Side-chain substitutions in a minibinder against galactose oxidase

The binder covered a largely hydrophobic sheet on the target, along with a neighbouring helix and loops bearing charged and aromatic side chains. The target was a sequence from an Agaricomycetes galactose oxidase, possibly a single domain, and the binder was an 80-residue design with three helices.

Target sequence: MLHSSVETYKTEPFPSFGGTDGQYRYNDTWSFDLTTRKWSELTCIGFIPTPREGHAAALIDDVMYIFGGRGVDGRDLNDLAAFKLSNQRWYMFQKHGASSQRTLWTCYGFFR

Starting binder: SPLAIFIIIIQVLLENADNPEARELAERIAERLPDLLRRILRRARRARPRSREEREDLESIIRSAEYYLRLYEEFRRRRQ

Predicted complex (target, then binder):
Amino acid sequence: MLHSSVETYKTEPFPSFGGTDGQYRYNDTWSFDLTTRKWSELTCIGFIPTPREGHAAALIDDVMYIFGGRGVDGRDLNDLAAFKLSNQRWYMFQKHGASSQRTLWTCYGFFR
Amino acid sequence: SPLAIFIIIIQVLLENADNPEARELAERIAERLPDLLRRILRRARRARPRSREEREDLESIIRSAEYYLRLYEEFRRRRQ
Repeated sequence: MLHSSVETYKTEPFPSFGGTDGQYRYNDTWSFDLTTRKWSELTCIGFIPTPREGHAAALIDDVMYIFGGRGVDGRDLNDLAAFKLSNQRWYMFQKHGASSQRTLWTCYGFFR
Repeated sequence: SPLAIFIIIIQVLLENADNPEARELAERIAERLPDLLRRILRRARRARPRSREEREDLESIIRSAEYYLRLYEEFRRRRQ
């Protein structure tokens, strides 16, 4: 694997996004098939995150989440991206703050 | 720390709850949310911070996880 690893919490298949080889930062998406033990590059649609390294990653069920990292210009990023393995689509969201009253009311109503 | 990303995921999805895609993603993790938050709390409470910055991060993680657990439990009670 030439790219950054994804921190996983026990879901298959094992996806990977981006990373660096010391010279370039990437925004490709790969999947590791635990049965065949082969990497395959995925063809992705949606809002593909920009090339980055040092991002945090988590896999929850069939969705890989990516947060932050450093882009090609050296700036820290603060976006959250989600990749659904089921439709190979990326989604992007912006972090607006640590917490807010709107977040509290939305959580209460959302998890009914 | 790997624990921080779970809190960030929850925060960002809830901050974007008027976005249908964020709502769908939040629903996907709703079933796992209390177990994830309890695991985060167990690990954070047992951690031994080695700096002021690490201690502050742990305290923030604990506060956020406790807040969202309380909110989730209240939500469940009201569904009955």

The structures and binding effects described here were all predictions, plausible perhaps, but never measured. Each mutant was compared with its parent, the best design up to that point. Substitutions were always in the binder and came in pairs, so their separate effects were usually uncertain.

With Glu21→Asp and Glu27→Asp, both in helix 2, computed binding went up. Asp21 lay against target Tyr91 and Phe93, as the glutamate had. Glu27 had lacked a steady partner, whereas Asp27 formed a hydrogen bond to target Tyr108 and a salt bridge with Arg112. The shorter acid may have suited those partners, although the binder also shifted, bringing its Leu14 against target Trp105, among other changes. Both substitutions were carried forward in the new parent.

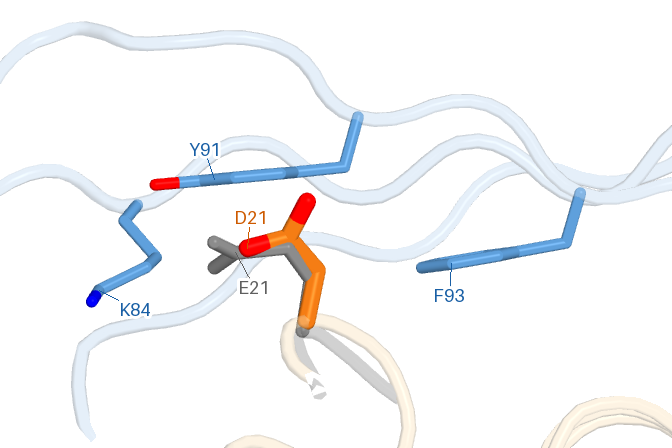
Glu21→Asp beside target Lys84, Tyr91 and Phe93, with the old side chain gray, the new one orange and target residues blue. The close-ups each come from a single predicted structure, whose polar contacts are dashed; some don't hold up in repeat predictions, and the text doesn't count them.

Leu71→Phe and Phe75→Leu in helix 3 were together predicted to be neutral. Phe71 kept the leucine's contact with target Trp105 and added Tyr108, while Leu75 met Tyr108 in place of Trp105 and Phe111. Gains and losses on this aromatic patch may have cancelled, and the parent was retained.

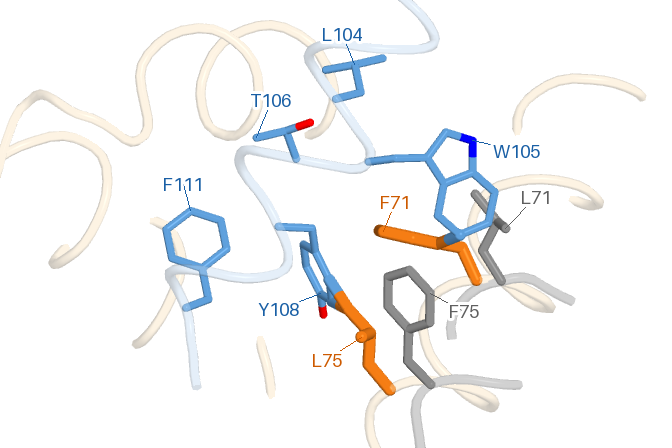
Leu71→Phe and Phe75→Leu near target Trp105, Tyr108 and Phe111.

Predicted binding was far weaker with Ile5→Gln and Glu15→Arg in helix 1. Ile5 had rested on target Ala56, Ala57, Ala58, Ile66 and Phe67, and Glu15 had hydrogen-bonded to the backbone of target His96. The mutant could not be placed reliably. A polar amide on a greasy surface and a charge reversal were both plausible causes.

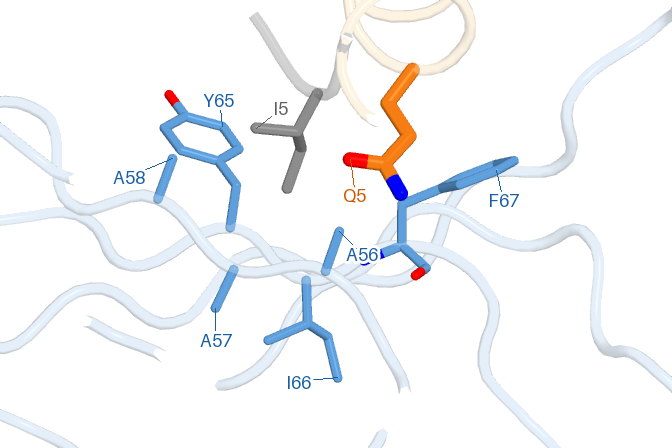
Ile5→Gln laid onto the parent's pose, near target Ala56, Ala57, Ala58 and Phe67.

The mutant carrying Ile9→Leu and Ala17→Ile scored far below the parent. Ile9 had leaned on target Tyr65, and Ala17, in the loop after helix 1, on target Tyr108. No dependable binding arrangement emerged. Leucine branches differently from isoleucine and the loop gained bulk, so either change might have spoiled a close fit.

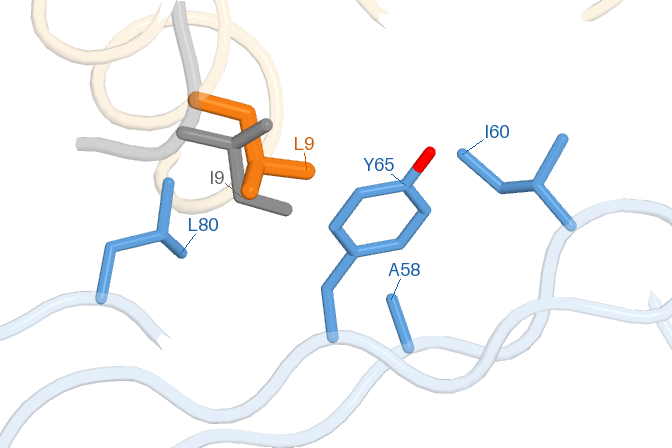
Ile9→Leu among target Ala58, Ile60, Tyr65 and Leu80.

Asn16→Tyr with Leu71→Met was predicted to be strongly deleterious. Asn16, at the end of helix 1, had touched target Phe93 and hydrogen-bonded to the Gln94 backbone, while Leu71 had met target Trp105. The mutant's position was uncertain. A bulky ring probably could not reproduce the small amide's bond, though methionine may have contributed.

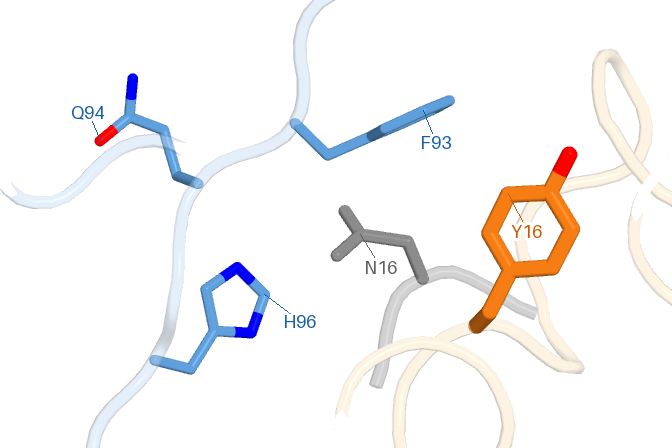
Asn16→Tyr laid onto the parent's pose, beside target Phe93, Gln94 and His96.

Gln11→Leu and Leu13→Trp in helix 1 sent computed binding sharply down. Gln11 had only grazed target Lys95 and Gln101, whereas Leu13 had sat against target Phe93. No convincing complex formed in the prediction, perhaps because tryptophan needed more room than the sheet allowed.

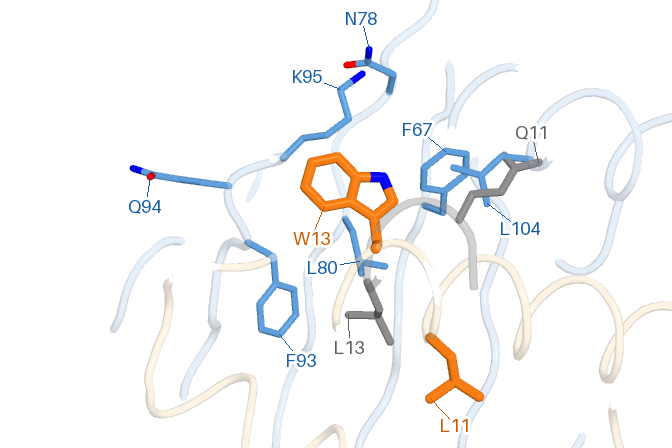
Gln11→Leu and Leu13→Trp near target Leu80, Phe93, Lys95 and Leu104.

Combining Ile9→Lys with Asp21→Arg made predicted binding much weaker. The original residues had lain against target aromatics, Ile9 on Tyr65 and Asp21 on Tyr91 and Phe93. The mutant found no trustworthy placement. Burying lysine is costly, and arginine might have been repelled by nearby target Lys84.

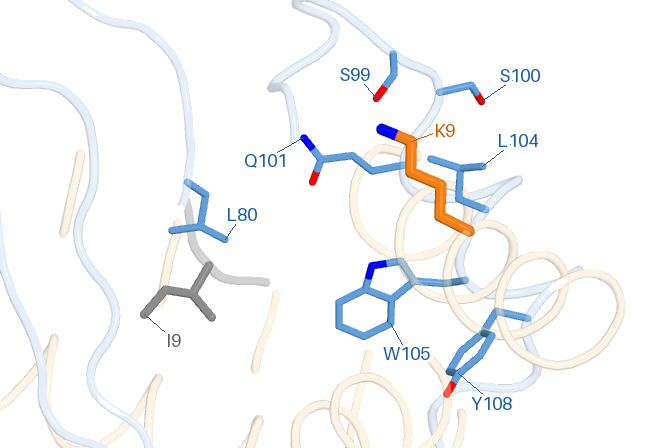
Ile9→Lys laid onto the parent's pose, with target Leu80, Gln101, Leu104 and Trp105.

Leu25→Lys and Arg79→Glu were predicted to be very harmful together. Leu25 in helix 2 had contacted target Val63, Lys84 and Phe93, and Arg79 in helix 3 had hydrogen-bonded to the backbone of target Phe111 and Arg112. The modelled complex became unreliable. Each substitution put a charge near a like one, and lysine also intruded on a hydrophobic patch.

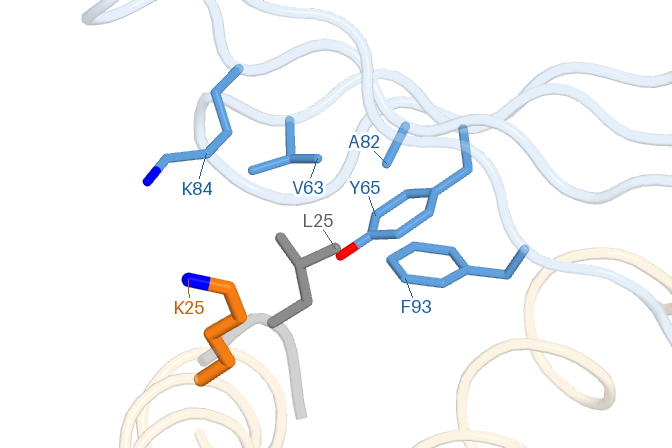
Leu25→Lys laid onto the parent's pose, near target Val63, Lys84 and Phe93.

After Leu33→Val and Arg39→Ile in helix 2, computed binding was about unchanged. Valine lost the leucine's contacts with target Trp105 and Phe110, and isoleucine gave up the arginine's faint touch on target Glu7 and Thr8. Those contacts seemed dispensable, perhaps offset by binder Ile29 meeting target Ile60. The parent stayed.

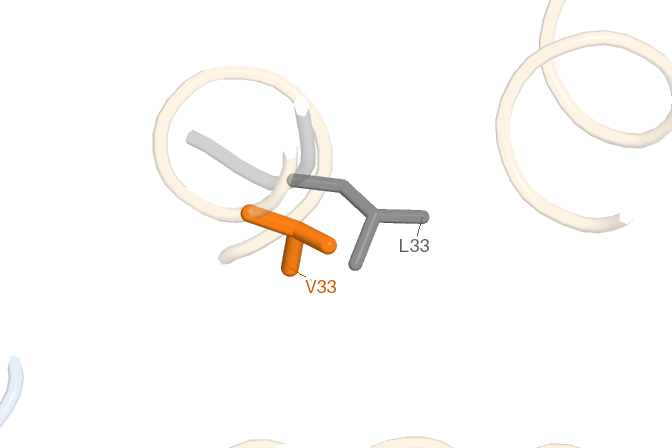
Leu33→Val, with the old binder laid onto the new pose and no target residue close enough to draw.

Asn16→Pro plus Leu36→Ile scored far below the parent. Leu36 in helix 2 had scarcely reached target Ile60, but Asn16 had bonded to the target Gln94 backbone. The mutant could not be positioned with confidence. Proline cannot donate that bond and can distort a helix, making it the likelier cause.

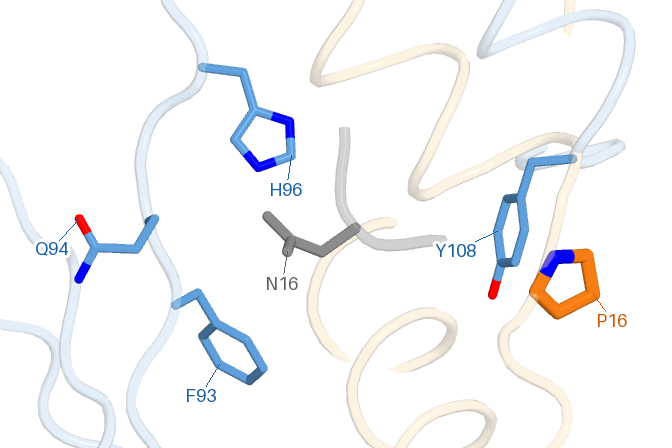
Asn16→Pro laid onto the parent's pose, near target Phe93, Gln94 and His96.

Computed binding fell steeply with Asn19→Ser and Arg32→Glu. Asn19, in the loop, had merely brushed target Phe93, while Arg32 in helix 2 had formed a salt bridge with target Asp61. No reliable pose remained. Glutamate would have faced both Asp61 and Asp62 of the target, presumably turning attraction into repulsion.

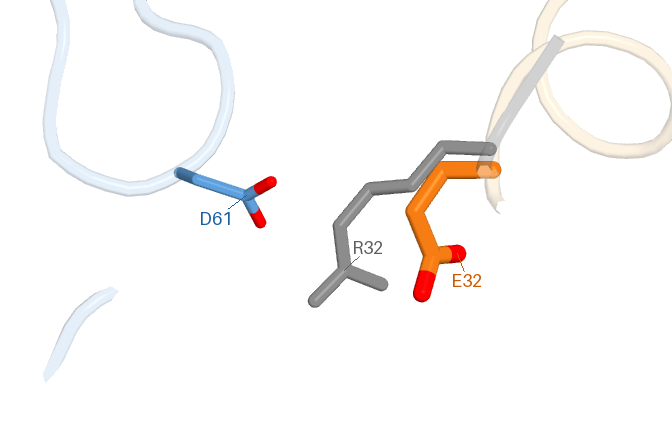
Arg32→Glu laid onto the parent's pose, beside target Asp61.

Leu14→Tyr with Arg79→Glu was predicted to be harmless, though no improvement on the parent. In helix 1, Tyr14 kept the leucine's contact with target Leu104 but traded Trp105 and Tyr108 for Cys107 and Phe111. Glu79 had no steady partner. Its tolerance here suggested that Leu25→Lys had caused the earlier loss, unless tyrosine was compensating.

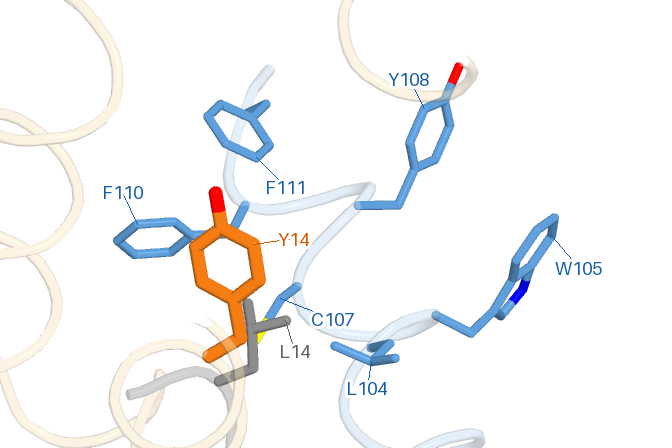
Leu14→Tyr among target Leu104, Trp105, Cys107, Tyr108 and Phe111.

Pro2→Thr and Arg79→Lys scored level with the parent and were not kept. Proline had made no lasting contact, and threonine only skimmed target Ser5. Lys79 still touched target Arg112 but lacked the arginine's backbone hydrogen bonds, which again appeared to matter little.

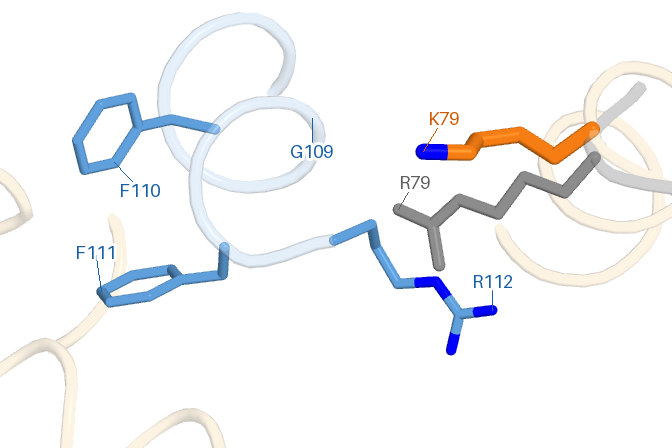
Arg79→Lys beside target Phe110, Phe111 and Arg112.

Predicted binding was stronger with Glu24→Asp and Tyr67→Phe. Asp24 in helix 2 preserved the salt bridge with target Lys84. In helix 3, Tyr67 had hardly touched target Arg102, whereas Phe67 settled against target Gln101, possibly helped by losing the hydroxyl. Binder Ile10 and Ile29 also gained contact with target Phe110, and Glu15 bonded to the target Gly97 backbone, although Asp27 lost its bond to target Tyr108. Both substitutions joined the earlier aspartates in the new parent.

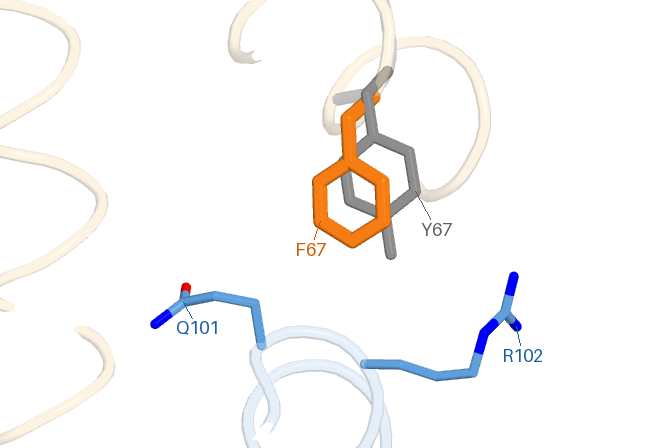
Tyr67→Phe near target Gln101 and Arg102.

Ile5→Val and Tyr68→Ser brought computed binding a long way down. Val5 only grazed target Ala56 and Ala58, where isoleucine had reached across to Ile66 and Phe67. In helix 3, Ser68 lost the tyrosine's hydrogen bond to target Gln101 and its contact with Trp105. The binder shifted, probably because the smaller side chains left it poorly supported.

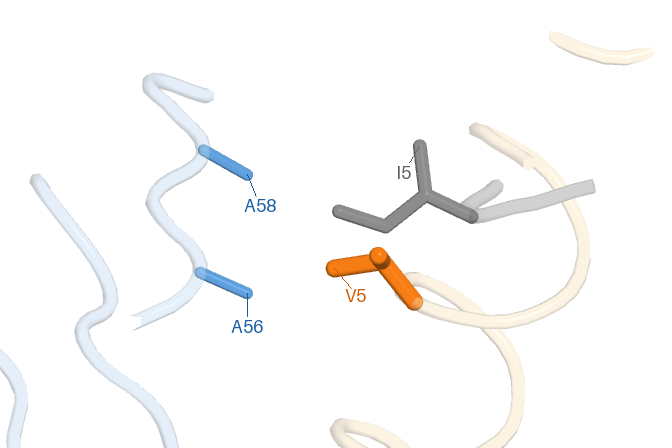
Ile5→Val near target Ala56 and Ala58, with the old binder laid onto the new pose.

The pair Glu15→Pro and Asn16→Asp was predicted to be highly deleterious. Glu15 had bonded to the backbone of target His96 and Gly97, and Asn16 to that of Gln94. The prediction gave no credible placement. Proline would be expected to disturb helix 1, and aspartate lacks asparagine's side-chain hydrogen-bond donor.

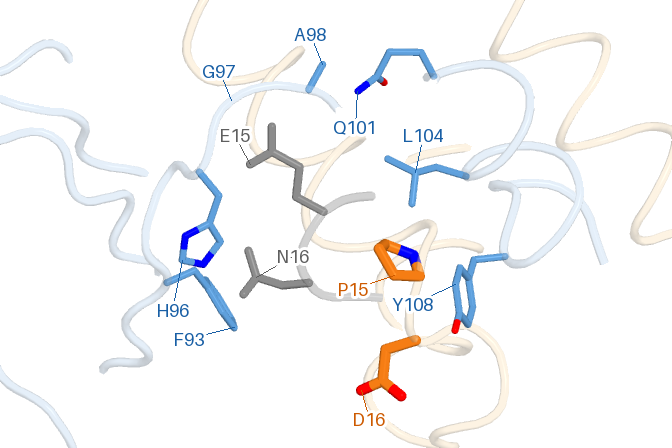
Glu15→Pro and Asn16→Asp laid onto the parent's pose, near target Phe93, His96 and Gly97.

With Ile9→Val and Asn19→Ser, predicted binding was weaker. Val9 still met target Tyr65, and Ser19 still brushed Phe93, so local contacts did not explain the decline. Elsewhere, binder Ile10 and Ile29 lost target Phe110, hinting at altered packing. A complex was still modelled with Ser19, which pointed toward Arg32→Glu as the main cause of the earlier, larger drop.

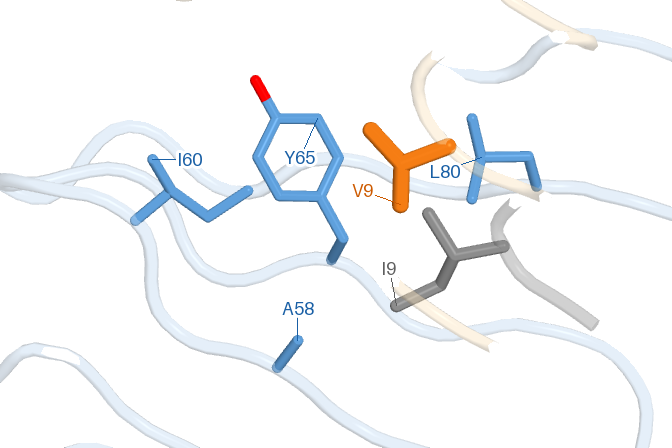
Ile9→Val among target Ala58, Ile60, Tyr65 and Leu80.

Ala26→Pro with Glu74→Tyr scored well below the parent, a large loss. Ala26 had fitted against target Phe110, and Glu74 in helix 3 had formed a salt bridge with target Arg102. The mutant had no well-defined position. Proline could have kinked helix 2, while tyrosine removed the charge pairing.

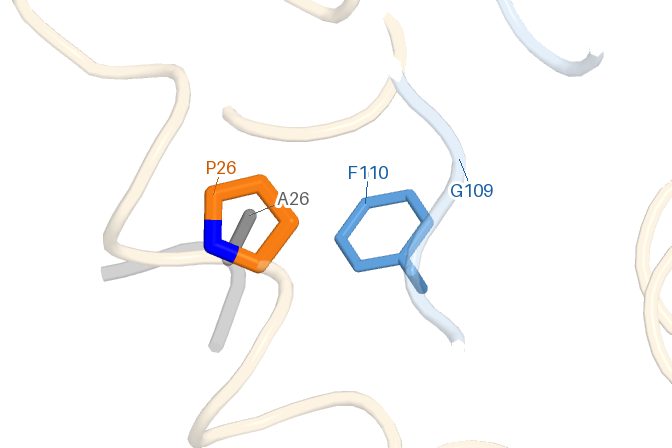
Ala26→Pro laid onto the parent's pose, beside target Gly109 and Phe110.

For Leu13→His and Phe67→Met, computed binding dropped heavily. Leu13 had only lightly touched target Phe93 in this parent, and binder Phe67 had rested on target Gln101. The mutant could not be docked convincingly. Such modest contacts hardly explained the loss, though polar histidine may have disrupted the surrounding hydrophobic packing.

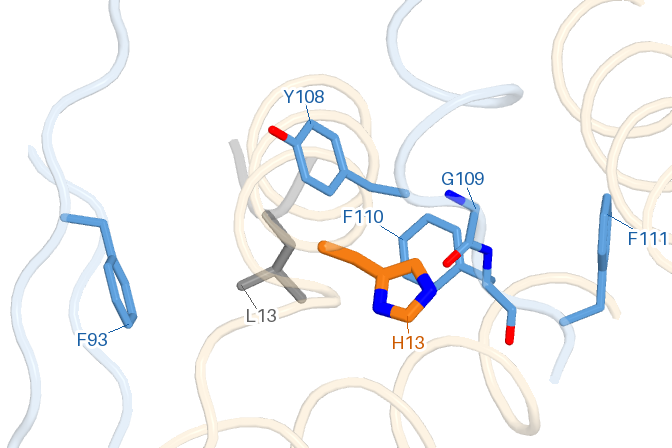
Leu13→His laid onto the parent's pose, near target Phe93, Tyr108 and Phe110.

The best design overall carried Glu21→Asp, Glu24→Asp, Glu27→Asp and Tyr67→Phe. It scored far above the starting binder, and its interface was predicted with confidence.

Final binder: SPLAIFIIIIQVLLENADNPDARDLADRIAERLPDLLRRILRRARRARPRSREEREDLESIIRSAEFYLRLYEEFRRRRQ

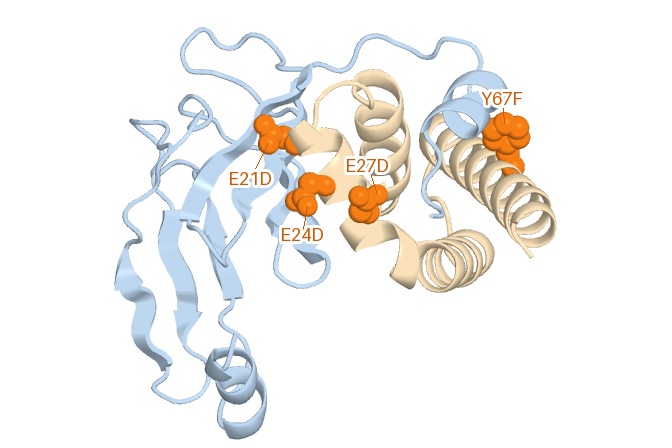
The final complex, with the target pale blue, the binder pale orange and the side chains that differ from the start as orange spheres.

The predictions favored closely fitting aliphatic side chains on the target's sheet: binder Ile5 over target Ala56 to Ala58, Ile9 on Tyr65, and Leu25 on Val63 and Phe93, with Leu13 nearby. They also favored binder Glu15 and Asn16 for hydrogen bonds to the target backbone at Gln94, His96 and Gly97. Around target Gln101 and Trp105, aromatic binder residues Phe67 and Tyr68 were preferred, while small Ala26 accommodated target Phe110.

Among charged residues, the predictions favored complementary pairs: binder Asp24 with target Lys84, Asp27 with Arg112, Arg32 with Asp61, and Glu74 with Arg102, alongside Asp21 against the target's Tyr91 and Phe93. Binder positions 2, 14, 33, 39, 75 and 79 appeared more forgiving. Although paired substitutions left individual blame uncertain, the patterns to avoid were polar, charged or ill-fitting side chains on the hydrophobic sheet, prolines within the contacting helices, any tested replacement of binder Asn16, and an acid facing target Asp61.